# Shaping a nanobody against UPF0225 protein CWE24_11280

The target is the UPF0225 protein CWE24_11280, or possibly one domain of it. The site draws on helices, strands and loops, mixing aromatic and aliphatic side chains with acidic ones.

Target sequence: MNKPVSKKCPCGGGKYAKCCEPFHTGTKLPRTPEELMRSRYSAYARGLTEYVRSSWHPSTLPEGLTLEDNPEWLQLQIIATGSHGNRGYVHFKAYFQVDDDIGVMEEQSHFVREQGRWYYLEGEVVDA

Starting nanobody: QVQLVESGGGLVQAGGSLRLSCGASGTLSSQSIMGWYRQASGKQRELVASINGDGNTNYADSVKGRFTISRDNAKNTVYLQMNSLKPEDTAVYYCKAADFIHLRMYAYWGQGTQVTVSS

A model of the two together, with the target as the first chain:
């Protein structure tokens, strides 16, 4: 029997069923870089490996992607977003716990739209 | 790929000092958590000290005031200064790095370096 899963969407956008679940089930497609980023964050937090893989642009998708060693993701904070034509970005902080350490990663993720779909392309660490 | 290599271990008299270094080959982000763990014979591996990307440190109670962790991001190196060593500090010391690239954690461990503190 699986553990009960929180009804809150990991990305902070409300109830999972009305926030990221439709993206994860394929009922809806993300319309913006931010929607895609929130859905990918939620997929990482819920261990949805195939969603993470399928929303990653093939040119940069890591071989052998697995989420087995992921930290516990605590909170997503979207700092800025933008798009121009078929390219977009999301600047975010993601808070995590590894053992007794709480940390934060801060990244500017870049996205491309191809054939009507947004894909994660690559990211860069934002230094504090 | 990141490889971690420890150095600075050895045999030292109680009350002495050693400085461990751990160099990383490859790139670690400034957001990585680096640390030192140790495992004495017959015991579980335990955290000794860690330092996160903001410079915040964590220490095991048994080493507070005696050990100091520091890092040099320009050299991709973490250090453990061990002062006032006790026989109970005898263990294999392992360097660990946890890096985060787009919501994925990558954990790397060194091979370990032996520290032996004689009375």
């Amino acid at each position: 029997m699986n553990k009960p899963v929180s009804k809150k969407c990991p990305c902070g956008g409300g109830k999972y069923a009305k926030c990221c679940e439709p993206f994860h089930t394929g009922t809806k497609l993300p319309r913006t870089p931010e929607e895609l980023m929130r859905s990918r964050y939620s997929a990482y937090a819920r261990g949805l490996t195939e969603y993470v893989r399928s929303s990653w642009h093939p040119s940069t998708l890591p071989e052998g992607l697995t989420l087995e060693d992921n930290p516990e993701w605590l909170q997503l904070q979207i700092i800025a977003t933008g798009s121009h034509g078929n390219r977009g970005y999301v600047h975010f902080k993601a808070y995590f716990q590894v053992d007794d350490d709480i940390g934060v990663m801060e990244e500017q993720s870049h996205f491309v739209r191809e054939q009507g779909r947004w894909y994660y392309l690559e990211g860069e660490v934002v230094d504090a | 790929q990141v490889q971690l290599v420890e150095s600075g271990g050895g045999l030292v008299q109680a009350g002495g000092s050693l400085r461990l270094s751990c160099g990383a080959s490859g790139t670690l982000s400034s957001q990585s958590i680096m640390g030192w763990y140790r495992q004495a014979s017959g015991k579980q591996r335990e955290l000794v000290a860690s330092i996160n990307g903001d410079g915040n440190t964590n220490y095991a109670d048994s080493v507070k005031g005696r050990f100091t962790i520091s890092r040099d991001n320009a050299k991709n190196t973490v250090y453990l200064q061990m002062n006032s060593l006790k026989p109970e500090d005898t263990a294999v010391y392992y360097c660990k790095a946890a890096d985060f690239i787009h919501l994925r954690m990558y954990a790397y461990w060194g091979q370990g370096t032996q520290v032996t503190v004689s009375s």

Numbering runs sequentially along each chain, without an antibody scheme. All structures and changes in binding here are computed, not measured. Each variant is built on the best design so far, the incumbent, and compared with it. Substitutions are always in the binder, whose CDR1, CDR2 and CDR3 loops all meet the target.

## Variant 1

Take lysine in place of Ser50, serine in place of Asn58 and histidine in place of Arg104. The first two originals, in CDR2, hydrogen-bond to target Asp101, while Arg104, in CDR3, lies against target Tyr44, Trp56 and Leu65. Would this hurt binding?

Prediction: yes, it hurts. Lys50 forms a salt bridge with target Asp99, but both bonds to Asp101 vanish and His104 misses Trp56. These losses probably outweigh the new charge pair.

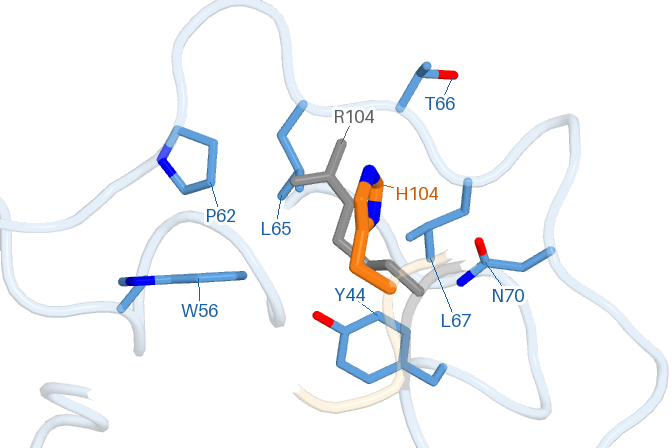
Histidine in place of Arg104 near target Tyr44, Trp56 and Leu65, with the old side chain gray, the new one orange and target residues blue. The close-ups each come from a single predicted structure, whose polar contacts are dashed; the text goes by what most predictions agree on, which may be fewer bonds.

## Variant 2

Consider arginine in place of Ile101, a CDR3 residue that only grazes target Glu107. Where does this variant stand?

Prediction: ahead of the incumbent, which it replaces. Arg101 rests on target Val125, while packing elsewhere thins. A positive charge may suit this acidic neighborhood, though no salt bridge appears.

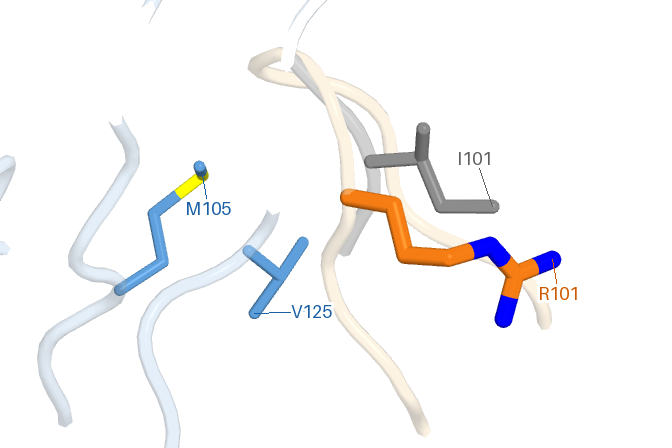
Arginine in place of Ile101, with target Met105 and Val125.

## Variant 3

Next come threonine in place of Asn52, arginine in place of Met105 and threonine in place of Ala107. Asn52 hydrogen-bonds to the backbone of target Ile102, Met105 touches target Asp69, and Ala107 has no lasting contact. Does the grip weaken or strengthen?

Prediction: it weakens. Arg105 bonds to the target backbone at Asp69, but Thr52 merely touches target Asp101, and binder Asn58 lets go of target Asp100. Loosening CDR2 may be the cost.

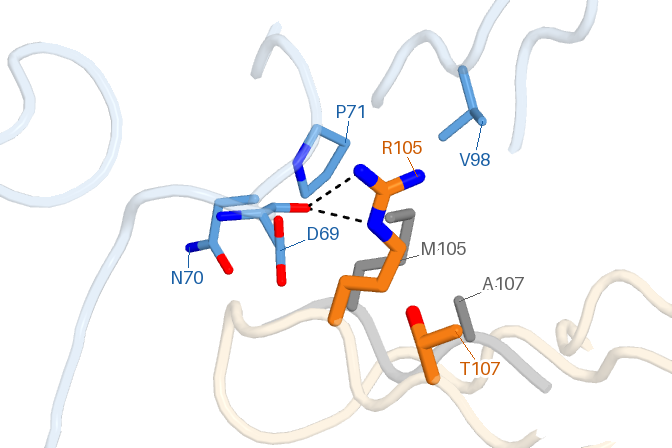
Arginine in place of Met105 and threonine in place of Ala107, with target Asp69, Asn70 and Pro71.

## Variant 4

Try tryptophan in place of Arg104, which now sits against target Tyr44 and Leu65. Does it enhance binding?

Prediction: no, it reduces binding. Trp104 leaves Tyr44 for target Pro62, Gly64, Leu65 and the Thr66 backbone, and binder Phe100 loses some packing. The large ring seems to fit this patch poorly.

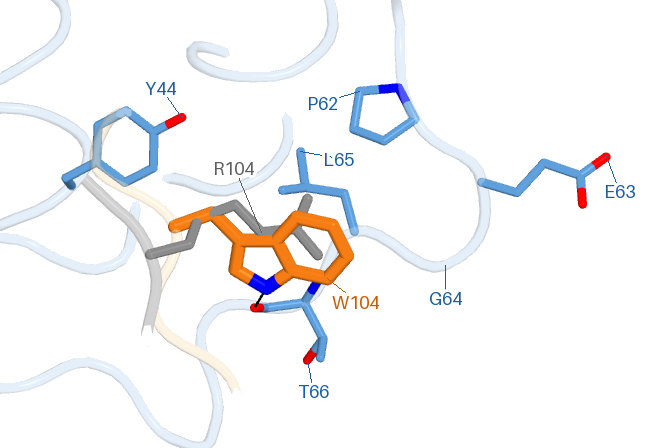
Tryptophan in place of Arg104, with target Tyr44, Pro62 and Leu65.

## Variant 5

Now take alanine in place of Ser32, leucine in place of Arg104 and threonine in place of Ala107. Only Arg104 has steady partners, target Tyr44 and Leu65. How would binding shift?

Prediction: it probably strengthens, and all three substitutions carry forward. Leu104 nestles against target Tyr44, Trp56 and Leu65, while the other two make no steady contact. A compact hydrocarbon plausibly suits this greasy patch, although its contribution is not isolated.

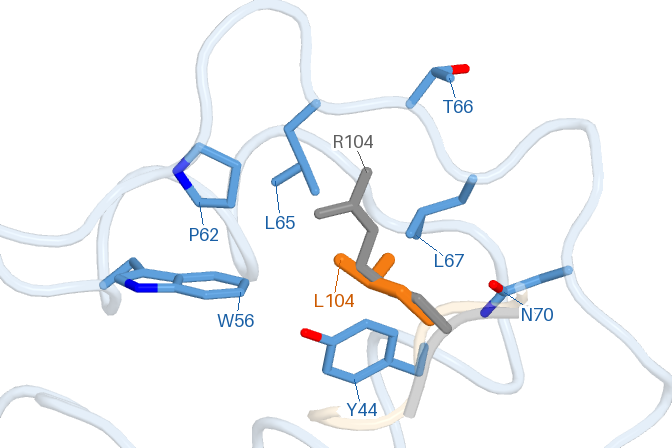
Leucine in place of Arg104, with target Tyr44, Trp56 and Leu65.

## Variant 6

Consider leucine in place of Phe100, the CDR3 ring lying against target Pro71, Trp73, Phe96 and Met105. Has binding improved?

Prediction: no, it is about level, so Phe100 stays. Leucine reaches the same partners, suggesting that this spot needs hydrophobic bulk more than aromaticity.

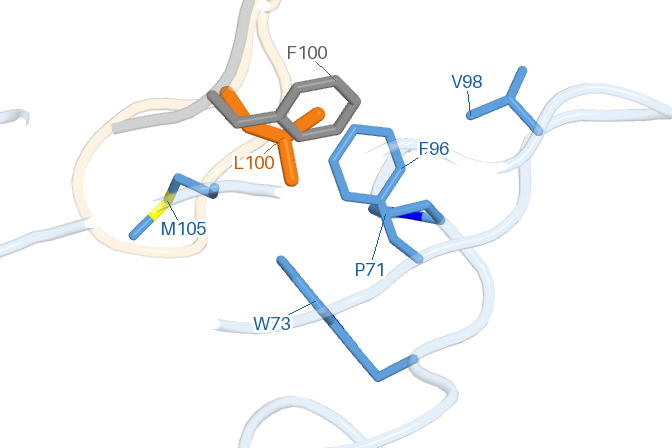
Leucine in place of Phe100, with target Pro71, Trp73, Phe96 and Met105.

## Variant 7

Take glutamine in place of Ser29, glycine in place of Ser30 and valine in place of Leu103. In CDR1, Ser29 brushes target Asp127 and Ser30 hydrogen-bonds to it. Leu103, in CDR3, sits among target Tyr41, Tyr44, Trp73, Phe92 and Met105. Would these hurt?

Prediction: yes, badly. No reliable bound arrangement emerges, so there are no new contacts to read. Valine may be too short for the aromatic pocket, and glycine removes a bonding hydroxyl.

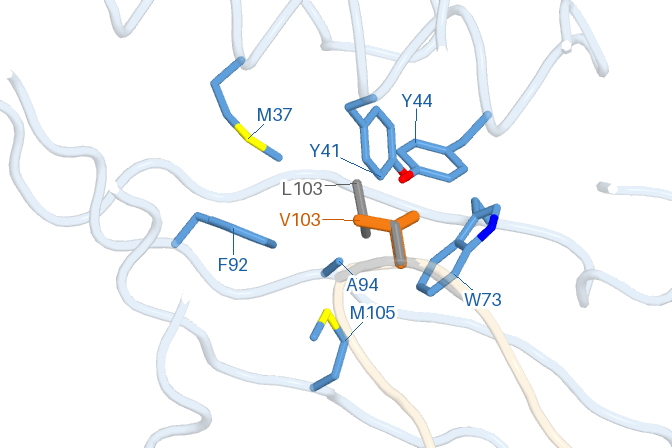
Valine in place of Leu103, with target Tyr41, Tyr44, Trp73 and Phe92.

## Variant 8

Within CDR3, try isoleucine in place of Ala98, glycine in place of His102 and arginine in place of Met105. Ala98 has no steady partner. His102 touches target Trp56, Glu107 and Tyr120, and its backbone bonds to target Tyr44 and Glu107. Met105 meets target Asp69 and Pro71. Where does this variant stand?

Prediction: far ahead, making it the new incumbent. Gly102 keeps the backbone bonds, Arg105 forms a salt bridge with target Asp69, and Ile98 skims target Val98. Binder Leu103 and Leu104 additionally reach target Met37 and Pro62, respectively. Glycine may let the loop settle more snugly. Arg105 also appeared in variant 3, without the salt bridge, so its value may depend on context.

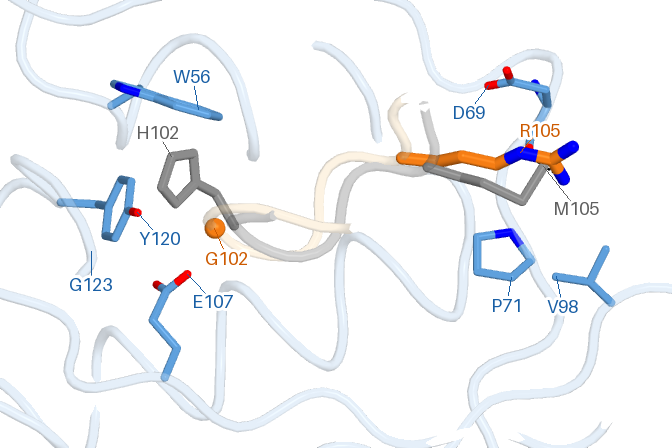
Glycine in place of His102 and arginine in place of Met105, with target Asp69, Glu107 and Tyr120.

## Variant 9

Next are asparagine in place of Arg101, glutamine in place of Leu103 and methionine in place of Tyr106. Arg101 lightly touches target Glu107, Val125 and their surroundings, Leu103 fills the aromatic pocket, and Tyr106 grazes target Pro62. Does the grip weaken or strengthen?

Prediction: it weakens greatly. Asn101 and Met106 find no steady partners. Gln103 bonds to target Arg40, Glu107 and Ser109 and takes over the backbone bonds of binder Gly102. The loop appears to slip, trading hydrophobic burial for polar contacts.

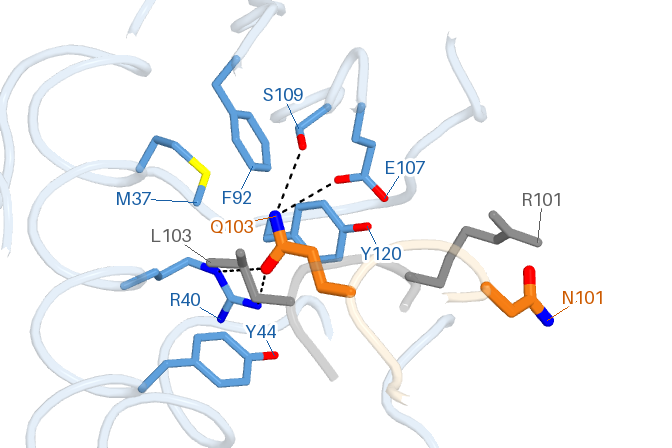
Glutamine in place of Leu103 and asparagine in place of Arg101, with target Arg40, Phe92 and Glu107.

## Variant 10

Consider isoleucine in place of Leu28, phenylalanine in place of Gln31 and methionine in place of Arg105. Leu28 lacks steady contact, Gln31 rests on target Val104, and Arg105 pairs with target Asp69. Does this enhance binding?

Prediction: no, it reduces binding. Neither new CDR1 residue engages, and binder Met105 settles on target Pro71 and Val98. Losing the salt bridge may matter, but binder Asn52 and Gly102 also lose hydrogen bonds.

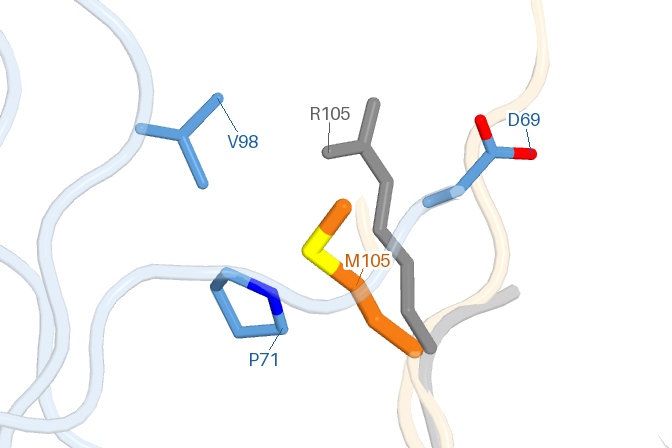
Methionine in place of Arg105, with target Asp69, Pro71 and Val98.

## Variant 11

Try tyrosine in place of Ser30, which hydrogen-bonds to target Asp127. How would binding shift?

Prediction: probably very little, and the incumbent stays. Tyr30 leans on target Ala128, while binder Gln31 leaves target Val104 and bonds to the backbone of target Glu106. These exchanges seem to cancel.

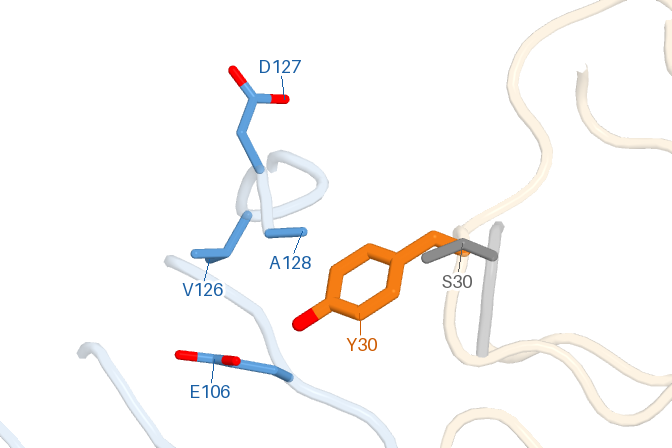
Tyrosine in place of Ser30, with target Asp127 and Ala128.

## Variant 12

Take threonine in place of Ser29, leucine in place of Gln31 and leucine in place of Gly102. The originals respectively bond to target Asp127, touch target Val104, and make backbone bonds to target Tyr44 and Glu107. Has binding improved?

Prediction: no, it has declined sharply, with no dependable placement on the target. Leucine may crowd position 102, though histidine was accommodated there, and the CDR1 substitutions could share the blame.

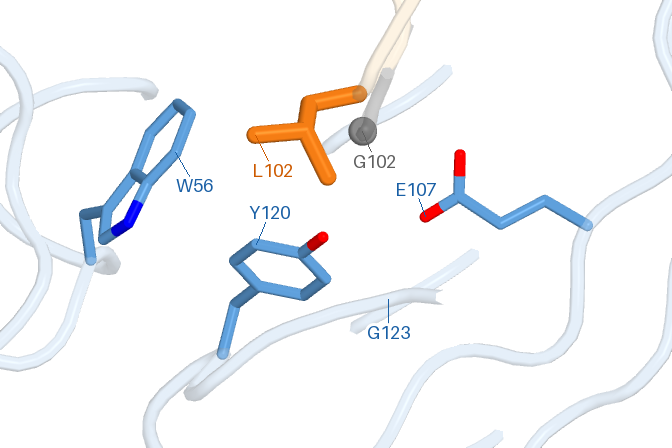
Leucine in place of Gly102, with target Trp56, Glu107 and Tyr120.

## Variant 13

Now come proline in place of Arg101, glycine in place of Leu103 and glutamine in place of Arg105. The originals respectively skim the surface around target Glu107, occupy the aromatic pocket and pair with target Asp69. Would this hurt?

Prediction: yes, severely, and the binder's position becomes uncertain. Glycine cannot fill the pocket, glutamine cannot form a salt bridge, and proline constrains the backbone. Any of these could contribute.

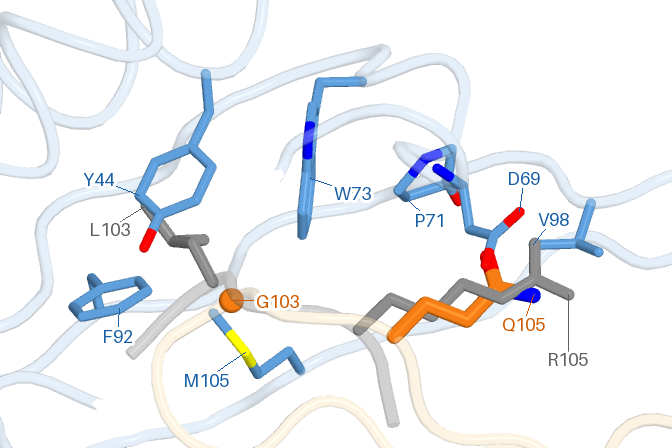
Glycine in place of Leu103 and glutamine in place of Arg105, with target Asp69, Trp73 and Phe92.

## Variant 14

Consider phenylalanine in place of Ser29, tyrosine in place of Phe100 and leucine in place of Arg101. Ser29 bonds to target Asp127, Phe100 covers the patch around target Phe96, and Arg101 makes only glancing contacts. Where does this variant stand?

Prediction: behind the incumbent. Tyr100 keeps the same partners and Leu101 meets target Glu107, Gly123 and Glu124, but Phe29 holds nothing. The lost hydrogen bond, or hydrocarbon replacing positive charge beside glutamates, may be responsible.

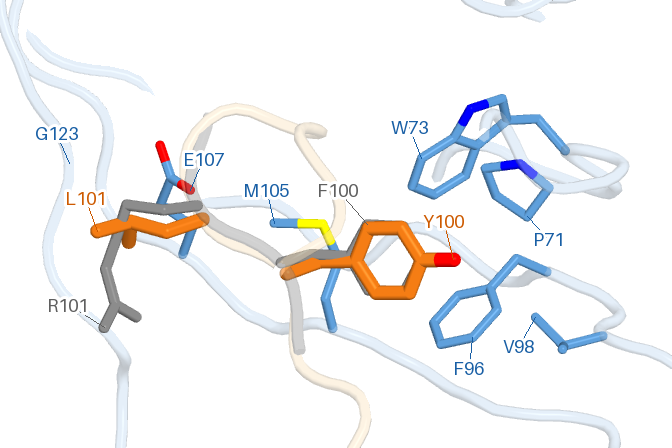
Tyrosine in place of Phe100 and leucine in place of Arg101, with target Phe96, Glu107 and Gly123.

## Variant 15

Try threonine in place of Asn52, alanine in place of Leu103 and methionine in place of Leu104. Asn52 bonds to the backbone of target Ile102, and the leucines flank target Tyr44. Does the grip weaken or strengthen?

Prediction: it weakens drastically, leaving no trustworthy model of the complex. Alanine probably leaves the aromatic pocket underfilled, though the other substitutions may add to the damage.

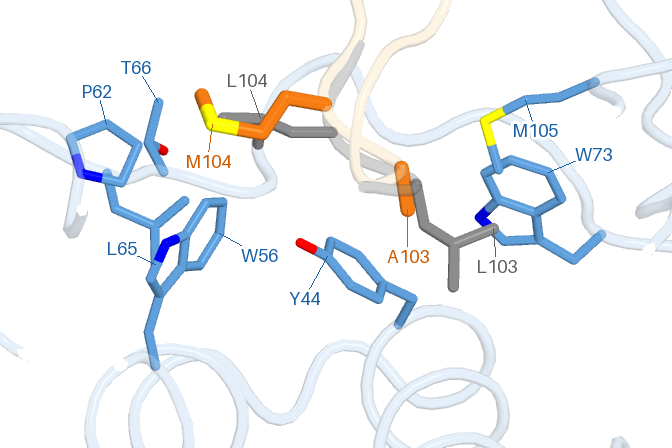
Alanine in place of Leu103 and methionine in place of Leu104, with target Tyr44, Trp56 and Trp73.

## Variant 16

Take tryptophan in place of Phe100, phenylalanine in place of Gly102 and valine in place of Arg105. The originals respectively cover target Pro71, Trp73 and Phe96, bond to target Tyr44 and Glu107, and pair with target Asp69. Does this enhance binding?

Prediction: no, it greatly reduces binding. The binder shifts: Trp100 moves toward target Val104, Val105 takes over target Pro71 and Trp73, and Phe102 lacks the Tyr44 bond. The added rings plausibly displace the loop, and the salt bridge is gone.

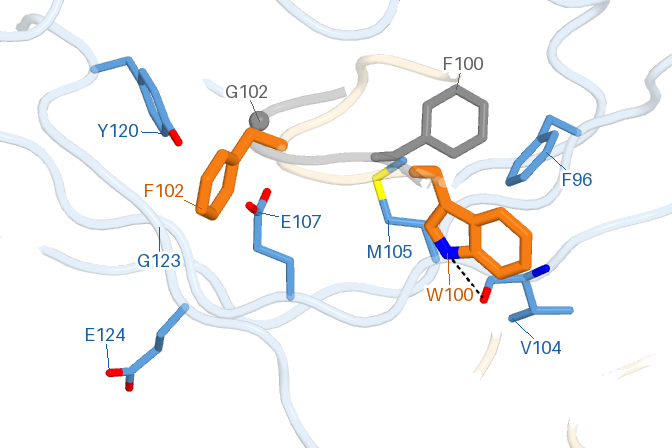
Phenylalanine in place of Gly102 and tryptophan in place of Phe100, with target Phe96, Val104 and Glu107.

## Variant 17

Consider aspartate in place of Ser50, serine in place of Gly102 and glycine in place of Leu104. Ser50 bonds to target Asp101, Gly102 to target Tyr44 and Glu107, and Leu104 lies against target Tyr44, Trp56, Pro62 and Leu65. How would binding shift?

Prediction: it likely weakens a great deal, with no convincing docked structure. Asp50 may repel target Asp101, while glycine would leave the hydrophobic patch bare.

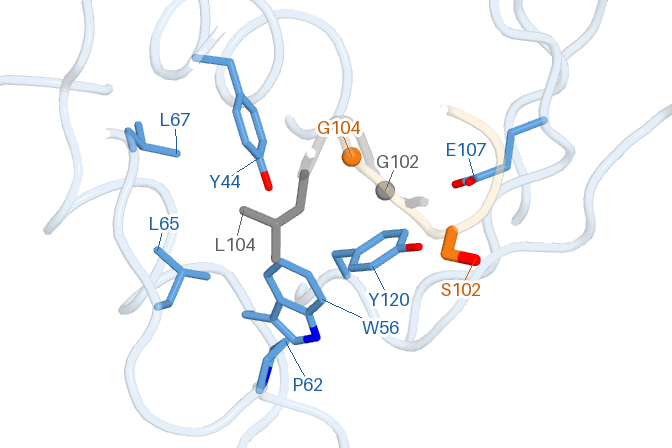
Serine in place of Gly102 and glycine in place of Leu104, overlaid on the incumbent's pose, with target Tyr44, Trp56 and Glu107.

## What the target wants

The best design is variant 8, which includes the substitutions of variants 2 and 5. Its interface is confidently modelled, and it is predicted to bind far better than the starting nanobody.

Final sequence: QVQLVESGGGLVQAGGSLRLSCGASGTLSSQAIMGWYRQASGKQRELVASINGDGNTNYADSVKGRFTISRDNAKNTVYLQMNSLKPEDTAVYYCKAIDFRGLLRYTYWGQGTQVTVSS

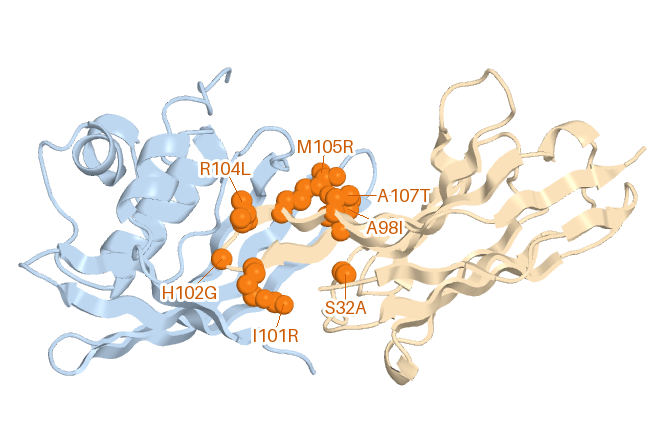
The final complex, with the target pale blue, the binder pale orange and side chains that differ from the start as orange spheres.

The predictions favor a hydrophobic CDR3 core. Binder Leu103 fills the pocket of target Tyr41, Tyr44, Trp73 and Phe92, and every variant replacing it falls far behind, though always alongside other substitutions. Position 104 favors leucine against target Trp56 and Leu65, and position 100 accepts phenylalanine or leucine against target Phe96.

Around that core, the predictions favor binder Gly102 with its backbone bonds, Arg101 near the target's glutamates, and Arg105 paired with target Asp69. They also favor keeping binder Ser50, Asn52 and Asn58 bonded to the target's Asp100–Ile102 stretch, while position 30 tolerates serine or tyrosine. They disfavor tryptophan at 104 and, less certainly because those substitutions come in groups, smaller or polar residues at 103, bulky hydrophobes at 102 and negative charge at 50.